The target is an HMA domain-containing protein from a Planctomycetota bacterium, possibly a single domain of it.

Target, whose residues carry no prefix: MLRYAVSNLGPETSQGNQEKLLAALRTVEGIKDISLTPAQKEITFNINGPEPKVKVLHAACATAGFTLGNRM

Starting antibody Fv, with heavy (H:) and light (L:) chains each numbered sequentially: VH: QVQLQQSGSEMARPGASVKLPCKASGDTSINYYSHWVKQRHGHGPEWIGNILVFLNFANYAEKFKNKVTLTVDRSSRTVYMHLSRLTSEDSAVYYCTREYVYTDDIYWGQGTSLTVSS VL: DILMTQTPLSLPVSLGDQASISCRSSQNLLDSNGAPEFEWYLQRPGQSPKLLIYKISNRDSGVPDRFSGSGSGTDFTLKISRVEAEDLGIYYCFQEVVFPATFGGGTKLEIK

Folding the sequences together gives this model.
Amino acid sequence: MLRYAVSNLGPETSQGNQEKLLAALRTVEGIKDISLTPAQKEITFNINGPEPKVKVLHAACATAGFTLGNRM
Amino acid sequence: QVQLQQSGSEMARPGASVKLPCKASGDTSINYYSHWVKQRHGHGPEWIGNILVFLNFANYAEKFKNKVTLTVDRSSRTVYMHLSRLTSEDSAVYYCTREYVYTDDIYWGQGTSLTVSS
Amino acid sequence: DILMTQTPLSLPVSLGDQASISCRSSQNLLDSNGAPEFEWYLQRPGQSPKLLIYKISNRDSGVPDRFSGSGSGTDFTLKISRVEAEDLGIYYCFQEVVFPATFGGGTKLEIK
Repeated sequence: MLRYAVSNLGPETSQGNQEKLLAALRTVEGIKDISLTPAQKEITFNINGPEPKVKVLHAACATAGFTLGNRM
Repeated sequence: QVQLQQSGSEMARPGASVKLPCKASGDTSINYYSHWVKQRHGHGPEWIGNILVFLNFANYAEKFKNKVTLTVDRSSRTVYMHLSRLTSEDSAVYYCTREYVYTDDIYWGQGTSLTVSS
Repeated sequence: DILMTQTPLSLPVSLGDQASISCRSSQNLLDSNGAPEFEWYLQRPGQSPKLLIYKISNRDSGVPDRFSGSGSGTDFTLKISRVEAEDLGIYYCFQEVVFPATFGGGTKLEIK
């Protein structure tokens, strides 16, 4: 299981914006079981195939208005 | 083996716009960055920007933000670089590249020579 | 933006010499998923740039083993163990870890 910080994800993030983030991350091939933990400002997922490049994950988050941070 | 198809030469007048294509033969993947590079005669290459095709998500160098727009035509599987308000400073060779996101494969086109003159 | 500074600007050599080209980034190039996306290109006169090394130290297909890349953080090096005539041209380092991606200013490898 991989874990990344998402600096502008938090308990204040609307359900609609959380769904946008999930939808964007679901477009990335090779990841599954995507979970948002707004209280921790994190996302988690499992790898199902080659591990995606960080810049691809960053781009997916950015399309939904979120900033990917460091891997935990 | 992927080969990137670019137009060989393009001519334009100052003030006009041009649309430079980049297309791959024999590949249907959308899981790639298309990067664009400018090189003026006698100068080093400059990164213009890119587009991550499956997200339709573009990044631009600040110098090119108000000059360049990158678009994808999914039906023709072609990436276009649009240059606007052309000047003689835009005369250069423009390369497209393709960087696949799930492999280490990077391919370069042979470039389009753009000439802007009155 | 990350500034990529290459030294030397010009490197005159004799055939068979070892050559060493340096590239320094203005920021650490970090990638939590592995080696950062740092590349070396060779541009011969009248040709498009040719990829030599990707992810700091991996040779592209068909690149001779006399080429080697190394480095980390801000300091990166390309070495050519025995320069051949086909190696002459301008070498560029390139980072795509952080957008905007940036090229170095170039190092011209030439016969003295």

Every structure and binding outcome here is a computed prediction, not a measurement.

The first trial swaps L to Y at position H:55 and V to R at position H:101. The leucine rests on A59, A60 and T63, the valine on V56. What is the expected effect on binding?

They are expected to diminish it. No reliable pose emerges. Both side chains grow and gain polarity, which may suit this helix face poorly, though either could be responsible.

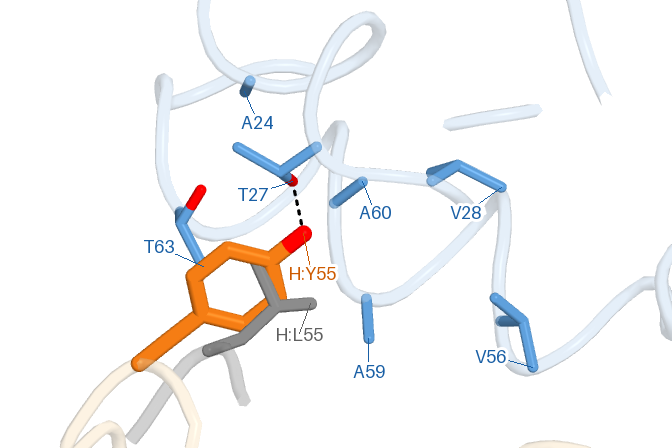
L to Y at position H:55 near A59, A60 and T63, with the old side chain gray, the new one orange and target residues blue. Each close-up shows one of several predicted models, with close polar atoms joined by dashes; the discussion ignores those that don't recur across predictions.

H:Y102 hydrogen-bonds to the E29 backbone and lies against E29 and P50. With Y to N at position H:102, is predicted binding tighter than for the parent sequence, the best design so far?

No, it is essentially unchanged, and the swap is dropped. Asparagine hydrogen-bonds to E29, perhaps offsetting the lost packing.

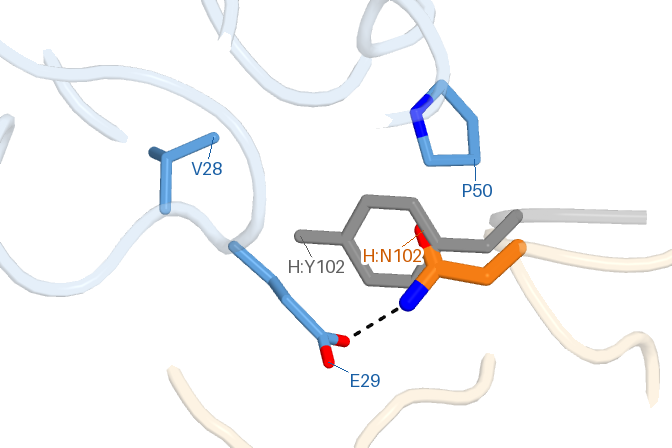
Y to N at position H:102 near E29 and P50.

H:Y33 lies against K55 and hydrogen-bonds to its backbone, while L:E96 forms a salt bridge with it. Do Y to M at position H:33 and E to L at position L:96 raise, lower or preserve predicted binding?

They lower it sharply, leaving no dependable pose. Removing two polar partners of one lysine is a plausible cause.

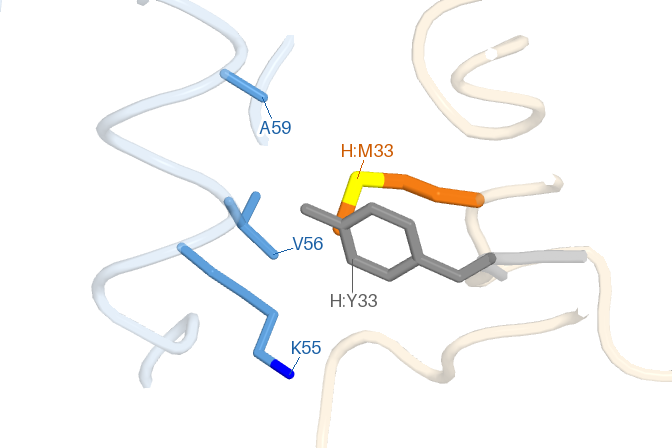
Y to M at position H:33 near K55 and V56.

L:D31 only grazes V54. Does a variant with D to K at position L:31 retain, exceed or fall short of the parent sequence's predicted binding?

It retains it, and is set aside. Lysine finds no lasting contact, so charge here seems to matter little.

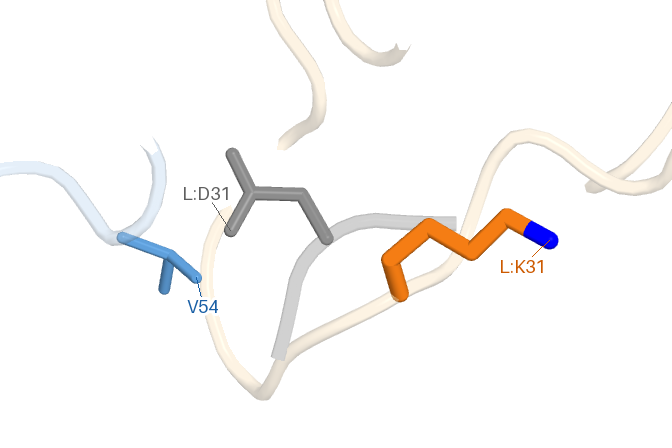
D to K at position L:31 near V54.

H:Y33 holds K55, and H:Y100 hydrogen-bonds to K53 through its backbone. Would Y to G at position H:33 with Y to V at position H:100 be expected to mature affinity?

No, predicted affinity erodes severely, with no trustworthy pose. Both large losses so far remove H:Y33, which suggests it matters, although it is never swapped alone.

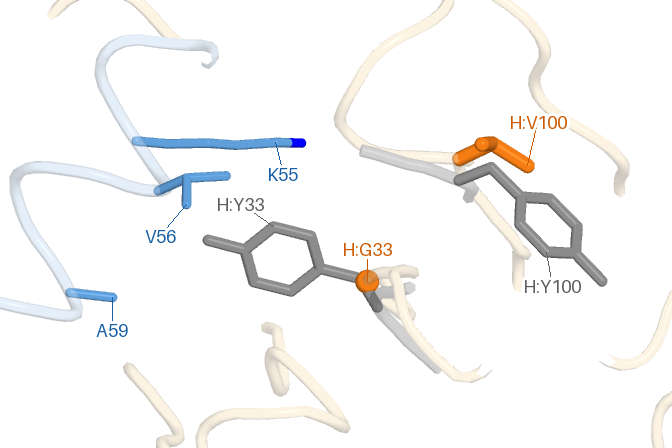
Y to G at position H:33 and Y to V at position H:100 near K55 and V56.

H:F54 sits against T27 and V56. What does F to Y at position H:54 do to the modelled interaction?

Nothing notable, so the parent sequence stands. Tyrosine keeps both contacts, suggesting that the ring does the work.

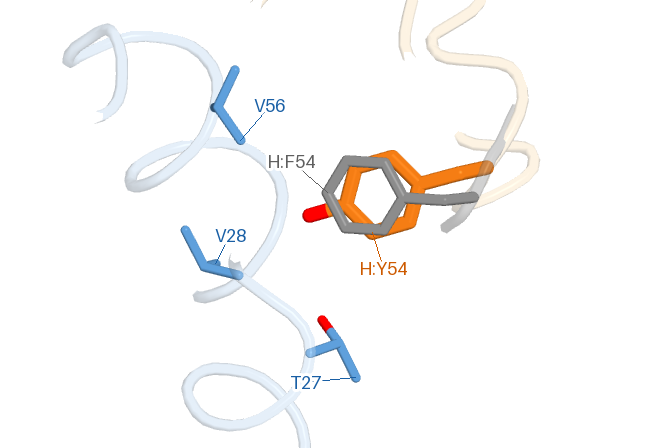
F to Y at position H:54 near T27 and V56.

L:E96 pairs its charge with K55. What effect is expected from E to D at position L:96?

It is expected to enhance binding, and joins the parent sequence. The salt bridge survives, H:V101 gains a backbone-to-backbone hydrogen bond with K53, H:Y102 reaches E51, and L:E37 leans on K55. The shorter acid may let the surfaces settle closer.

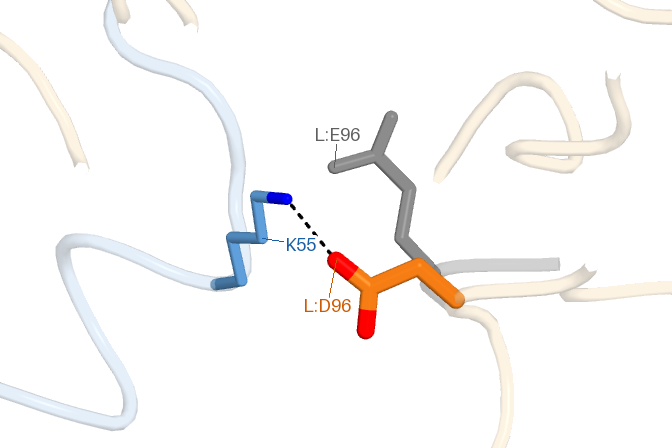
E to D at position L:96 near K55.

H:D104 has no stable target contact. With D to Y at position H:104, is the binder predicted to bind more tightly?

Yes, and the swap is kept. Tyrosine lies against K53, and H:T103 gains a backbone hydrogen bond to that residue. The ring probably offers the lysine's long hydrocarbon stem a resting surface.

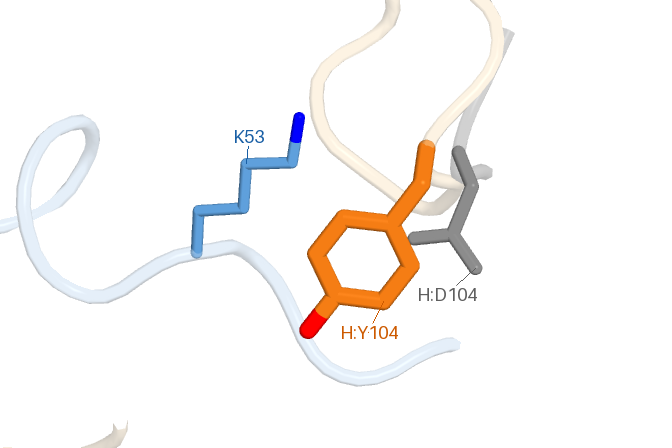
D to Y at position H:104 near K53.

H:F54 now covers T27, V28 and V56, while L:S32 brushes N70. Do F to H at position H:54 and S to E at position L:32 raise, lower or preserve predicted binding?

They lower it greatly. Glutamate settles against N70, but histidine hardly reaches the three residues phenylalanine covered. Lost hydrophobic packing is a likely cause, though the glutamate may contribute.

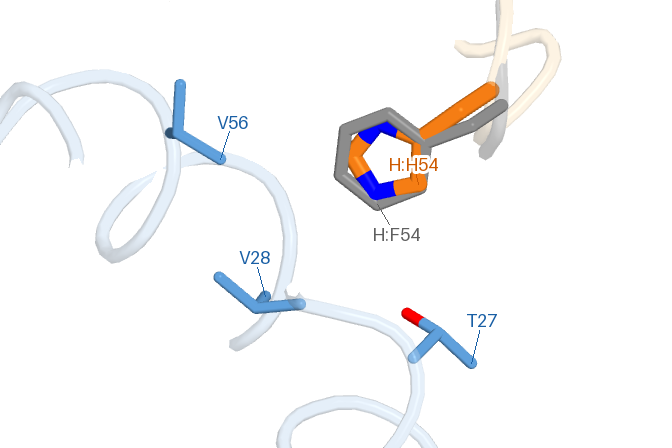
F to H at position H:54 near T27, V28 and V56.

H:Y102 hydrogen-bonds to the E29 backbone and spans E29, P50, E51 and P52. Does Y to W at position H:102 match, exceed or fall short of the parent sequence in predicted binding?

It matches it, and tyrosine stays. Tryptophan loses the hydrogen bond and the E51 contact, but its broad ring may compensate on E29, P50 and P52.

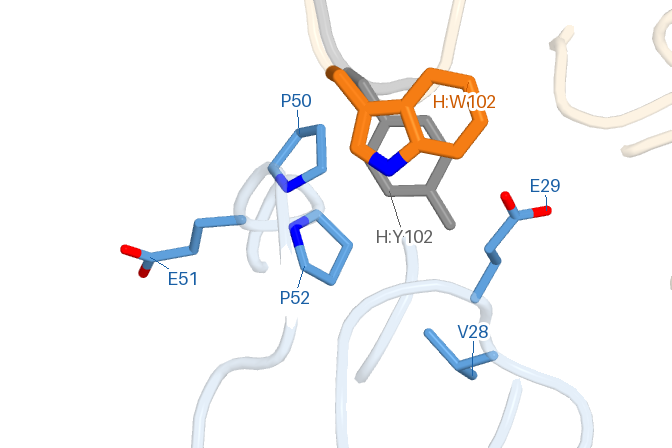
Y to W at position H:102 near E29, P50 and P52.

H:Y100 and H:V101 both hydrogen-bond to K53 through their backbones, and the valine touches V56. Would Y to D at position H:100 with V to A at position H:101 mature predicted affinity?

Yes, and both swaps carry forward. The backbone bonds persist, and H:Y33 now touches V56 while alanine does not. Extra room or added negative charge near the lysines could explain the gain, but the pair is not separated.

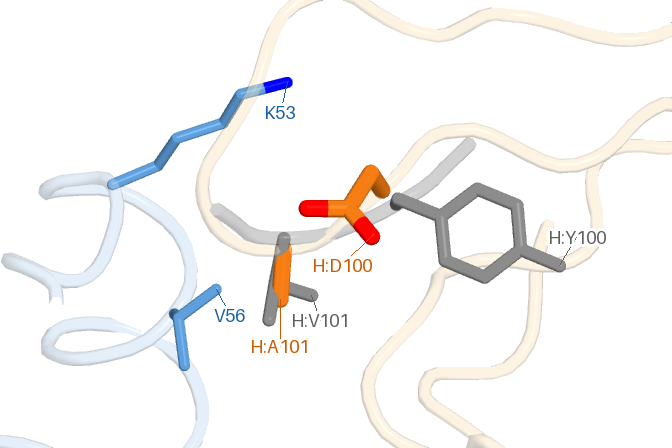
Y to D at position H:100 and V to A at position H:101 near K53 and V56.

L:L30 makes no lasting contact with the target. What does L to V at position L:30 do to the modelled interaction?

The interaction holds, and the swap is not kept. Valine likewise stays clear of the target.

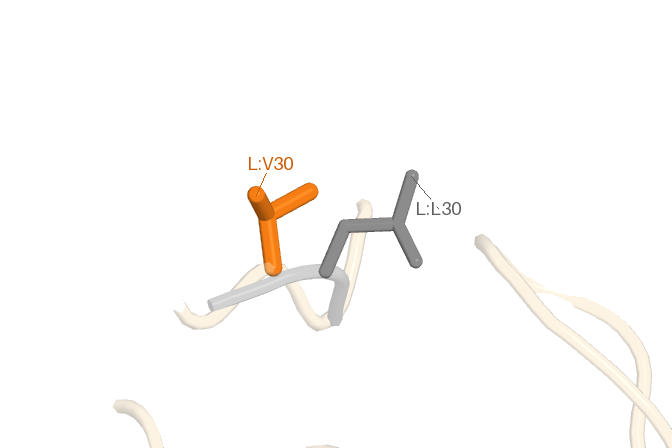
L to V at position L:30, with no target residue close enough to show.

H:Y104 rests on K53, and L:D96 forms a salt bridge with K55. What is expected from Y to F at position H:104 with D to N at position L:96?

No real effect on binding is expected, so neither is adopted. Phenylalanine still covers K53, while asparagine only skims K55 and H:Y33 leaves V56. The hydroxyl and this salt bridge appear dispensable here.

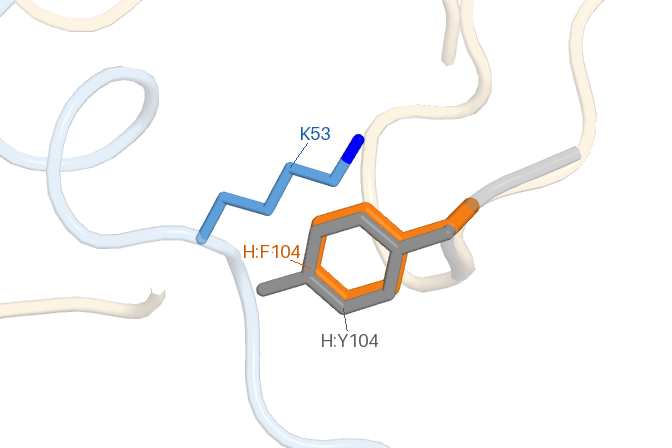
Y to F at position H:104 near K53.

L:P36 has no stable contact with the target. Does P to T at position L:36 give tighter predicted binding?

No, it is essentially unchanged, and proline remains. Threonine makes no stable contact either.

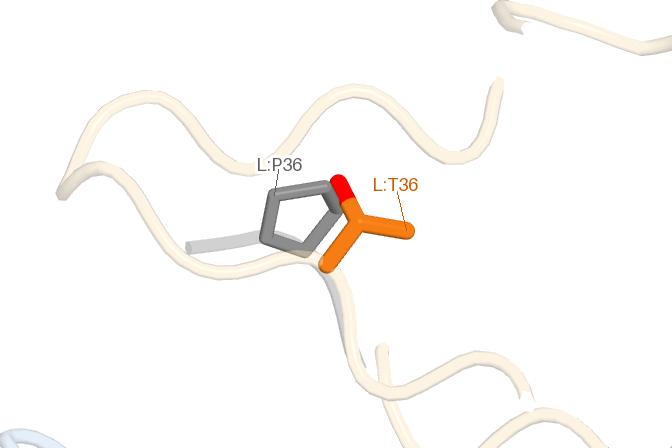
P to T at position L:36, with no target residue close enough to show.

H:Y104 again starts against K53, and L:D96 paired with K55. Do Y to L at position H:104 and D to N at position L:96 raise, lower or preserve predicted binding?

They lower it steeply. As before, asparagine skims K55 and H:Y33 leaves V56, but leucine fails to hold K53. Only leucine distinguishes this variant from the phenylalanine one, so the ring appears important, at least without the L:96 salt bridge.

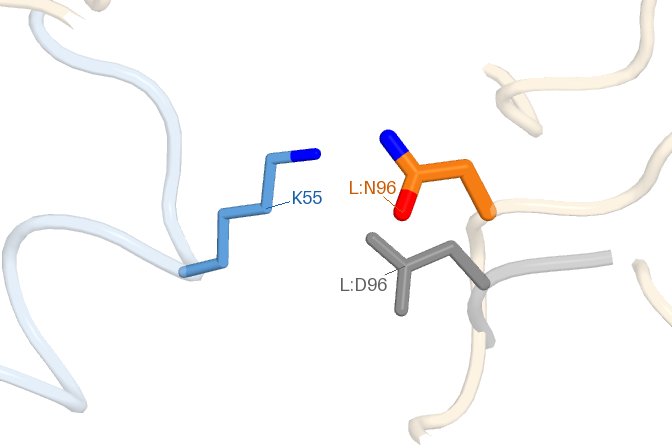
D to N at position L:96 near K55.

L:A35 makes no lasting contact, whereas L:E37 lies against K55 in a salt bridge. Does A to D at position L:35 with E to Q at position L:37 retain, exceed or fall short of the parent sequence's predicted binding?

It exceeds it, and both swaps are kept. Neither new residue holds the target. H:Y33 leaves V56 and L:N33 loses a hydrogen bond to the R71 backbone, but L:D31 and L:S32 settle on V54, and L:S32 hydrogen-bonds to H58. The gain may come from this light-chain loop repositioning.

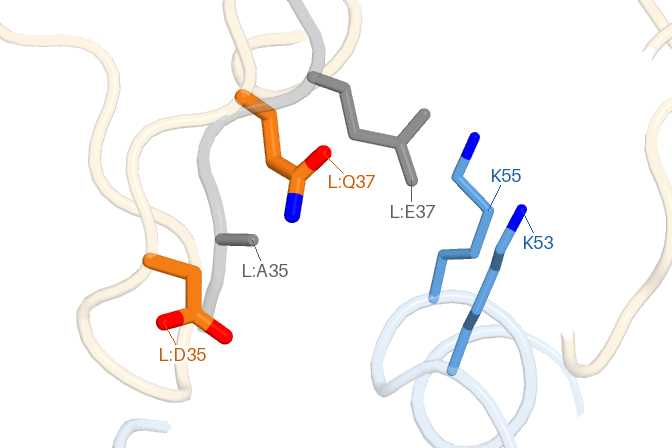
A to D at position L:35 and E to Q at position L:37 near K53 and K55.

H:Y102 still hydrogen-bonds to the E29 backbone and covers E29, P50, E51 and P52. Would Y to D at position H:102 be expected to mature affinity?

No, predicted affinity erodes drastically, and no credible pose remains. Similarly sized but neutral asparagine was tolerated in an earlier parent sequence, so repulsion from E29 and E51 is the likely reason.

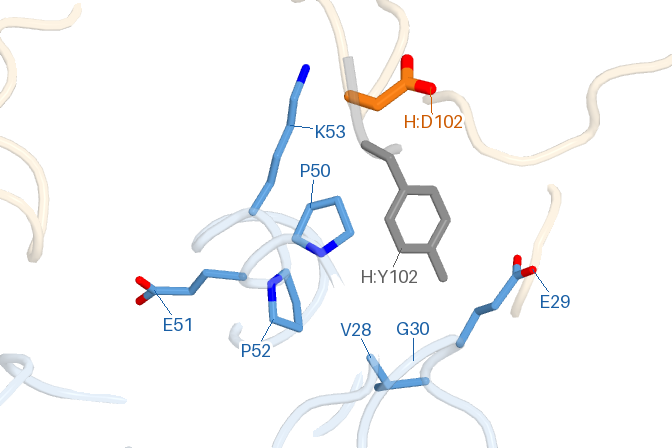
Y to D at position H:102 near E29, P50 and E51.

The best design carries H:D100, H:A101, H:Y104, L:D35, L:Q37 and L:D96. It has a confidently modelled interface and is predicted to bind far better than the start.

Its sequence is: VH: QVQLQQSGSEMARPGASVKLPCKASGDTSINYYSHWVKQRHGHGPEWIGNILVFLNFANYAEKFKNKVTLTVDRSSRTVYMHLSRLTSEDSAVYYCTREDAYTYDIYWGQGTSLTVSS VL: DILMTQTPLSLPVSLGDQASISCRSSQNLLDSNGDPQFEWYLQRPGQSPKLLIYKISNRDSGVPDRFSGSGSGTDFTLKISRVEAEDLGIYYCFQDVVFPATFGGGTKLEIK

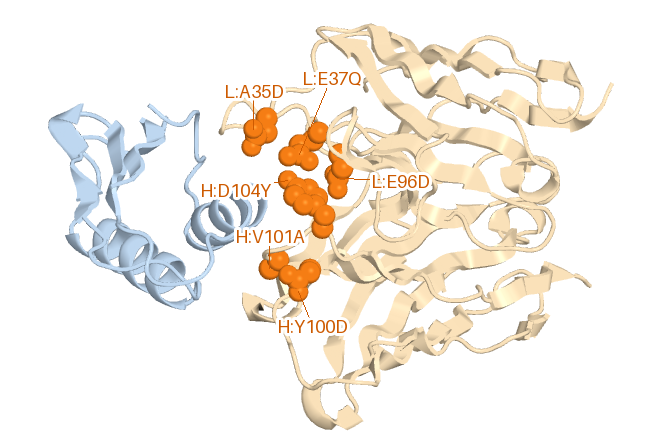
The whole final complex, with the target pale blue, the binder pale orange and side chains that differ from the start as orange spheres.

The predictions favor a binder built around the target's K53 and K55. K53 takes backbone hydrogen bonds from H:D100, H:A101 and H:T103, and suits an aromatic ring at H:104. K55 is held by H:Y33, H:E99 and an acid at L:96, where aspartate beats glutamate. Not every salt bridge is needed, since the design improves in the trial that removes the one from L:37.

On the helical surface, the models favor hydrophobic side chains: H:L52 on V56, phenylalanine or tyrosine at H:54, and H:L55 and H:F57 around A59 and T63. Near E29 they favor a neutral residue at H:102, while small polar residues at L:31 to L:33 meet V54, H58 and Y4.

The clearest thing to avoid is negative charge at H:102. Leucine at H:104, histidine at H:54, loss of H:Y33 and bulkier residues at H:55 and H:101 also warrant caution, though each is seen only alongside another swap.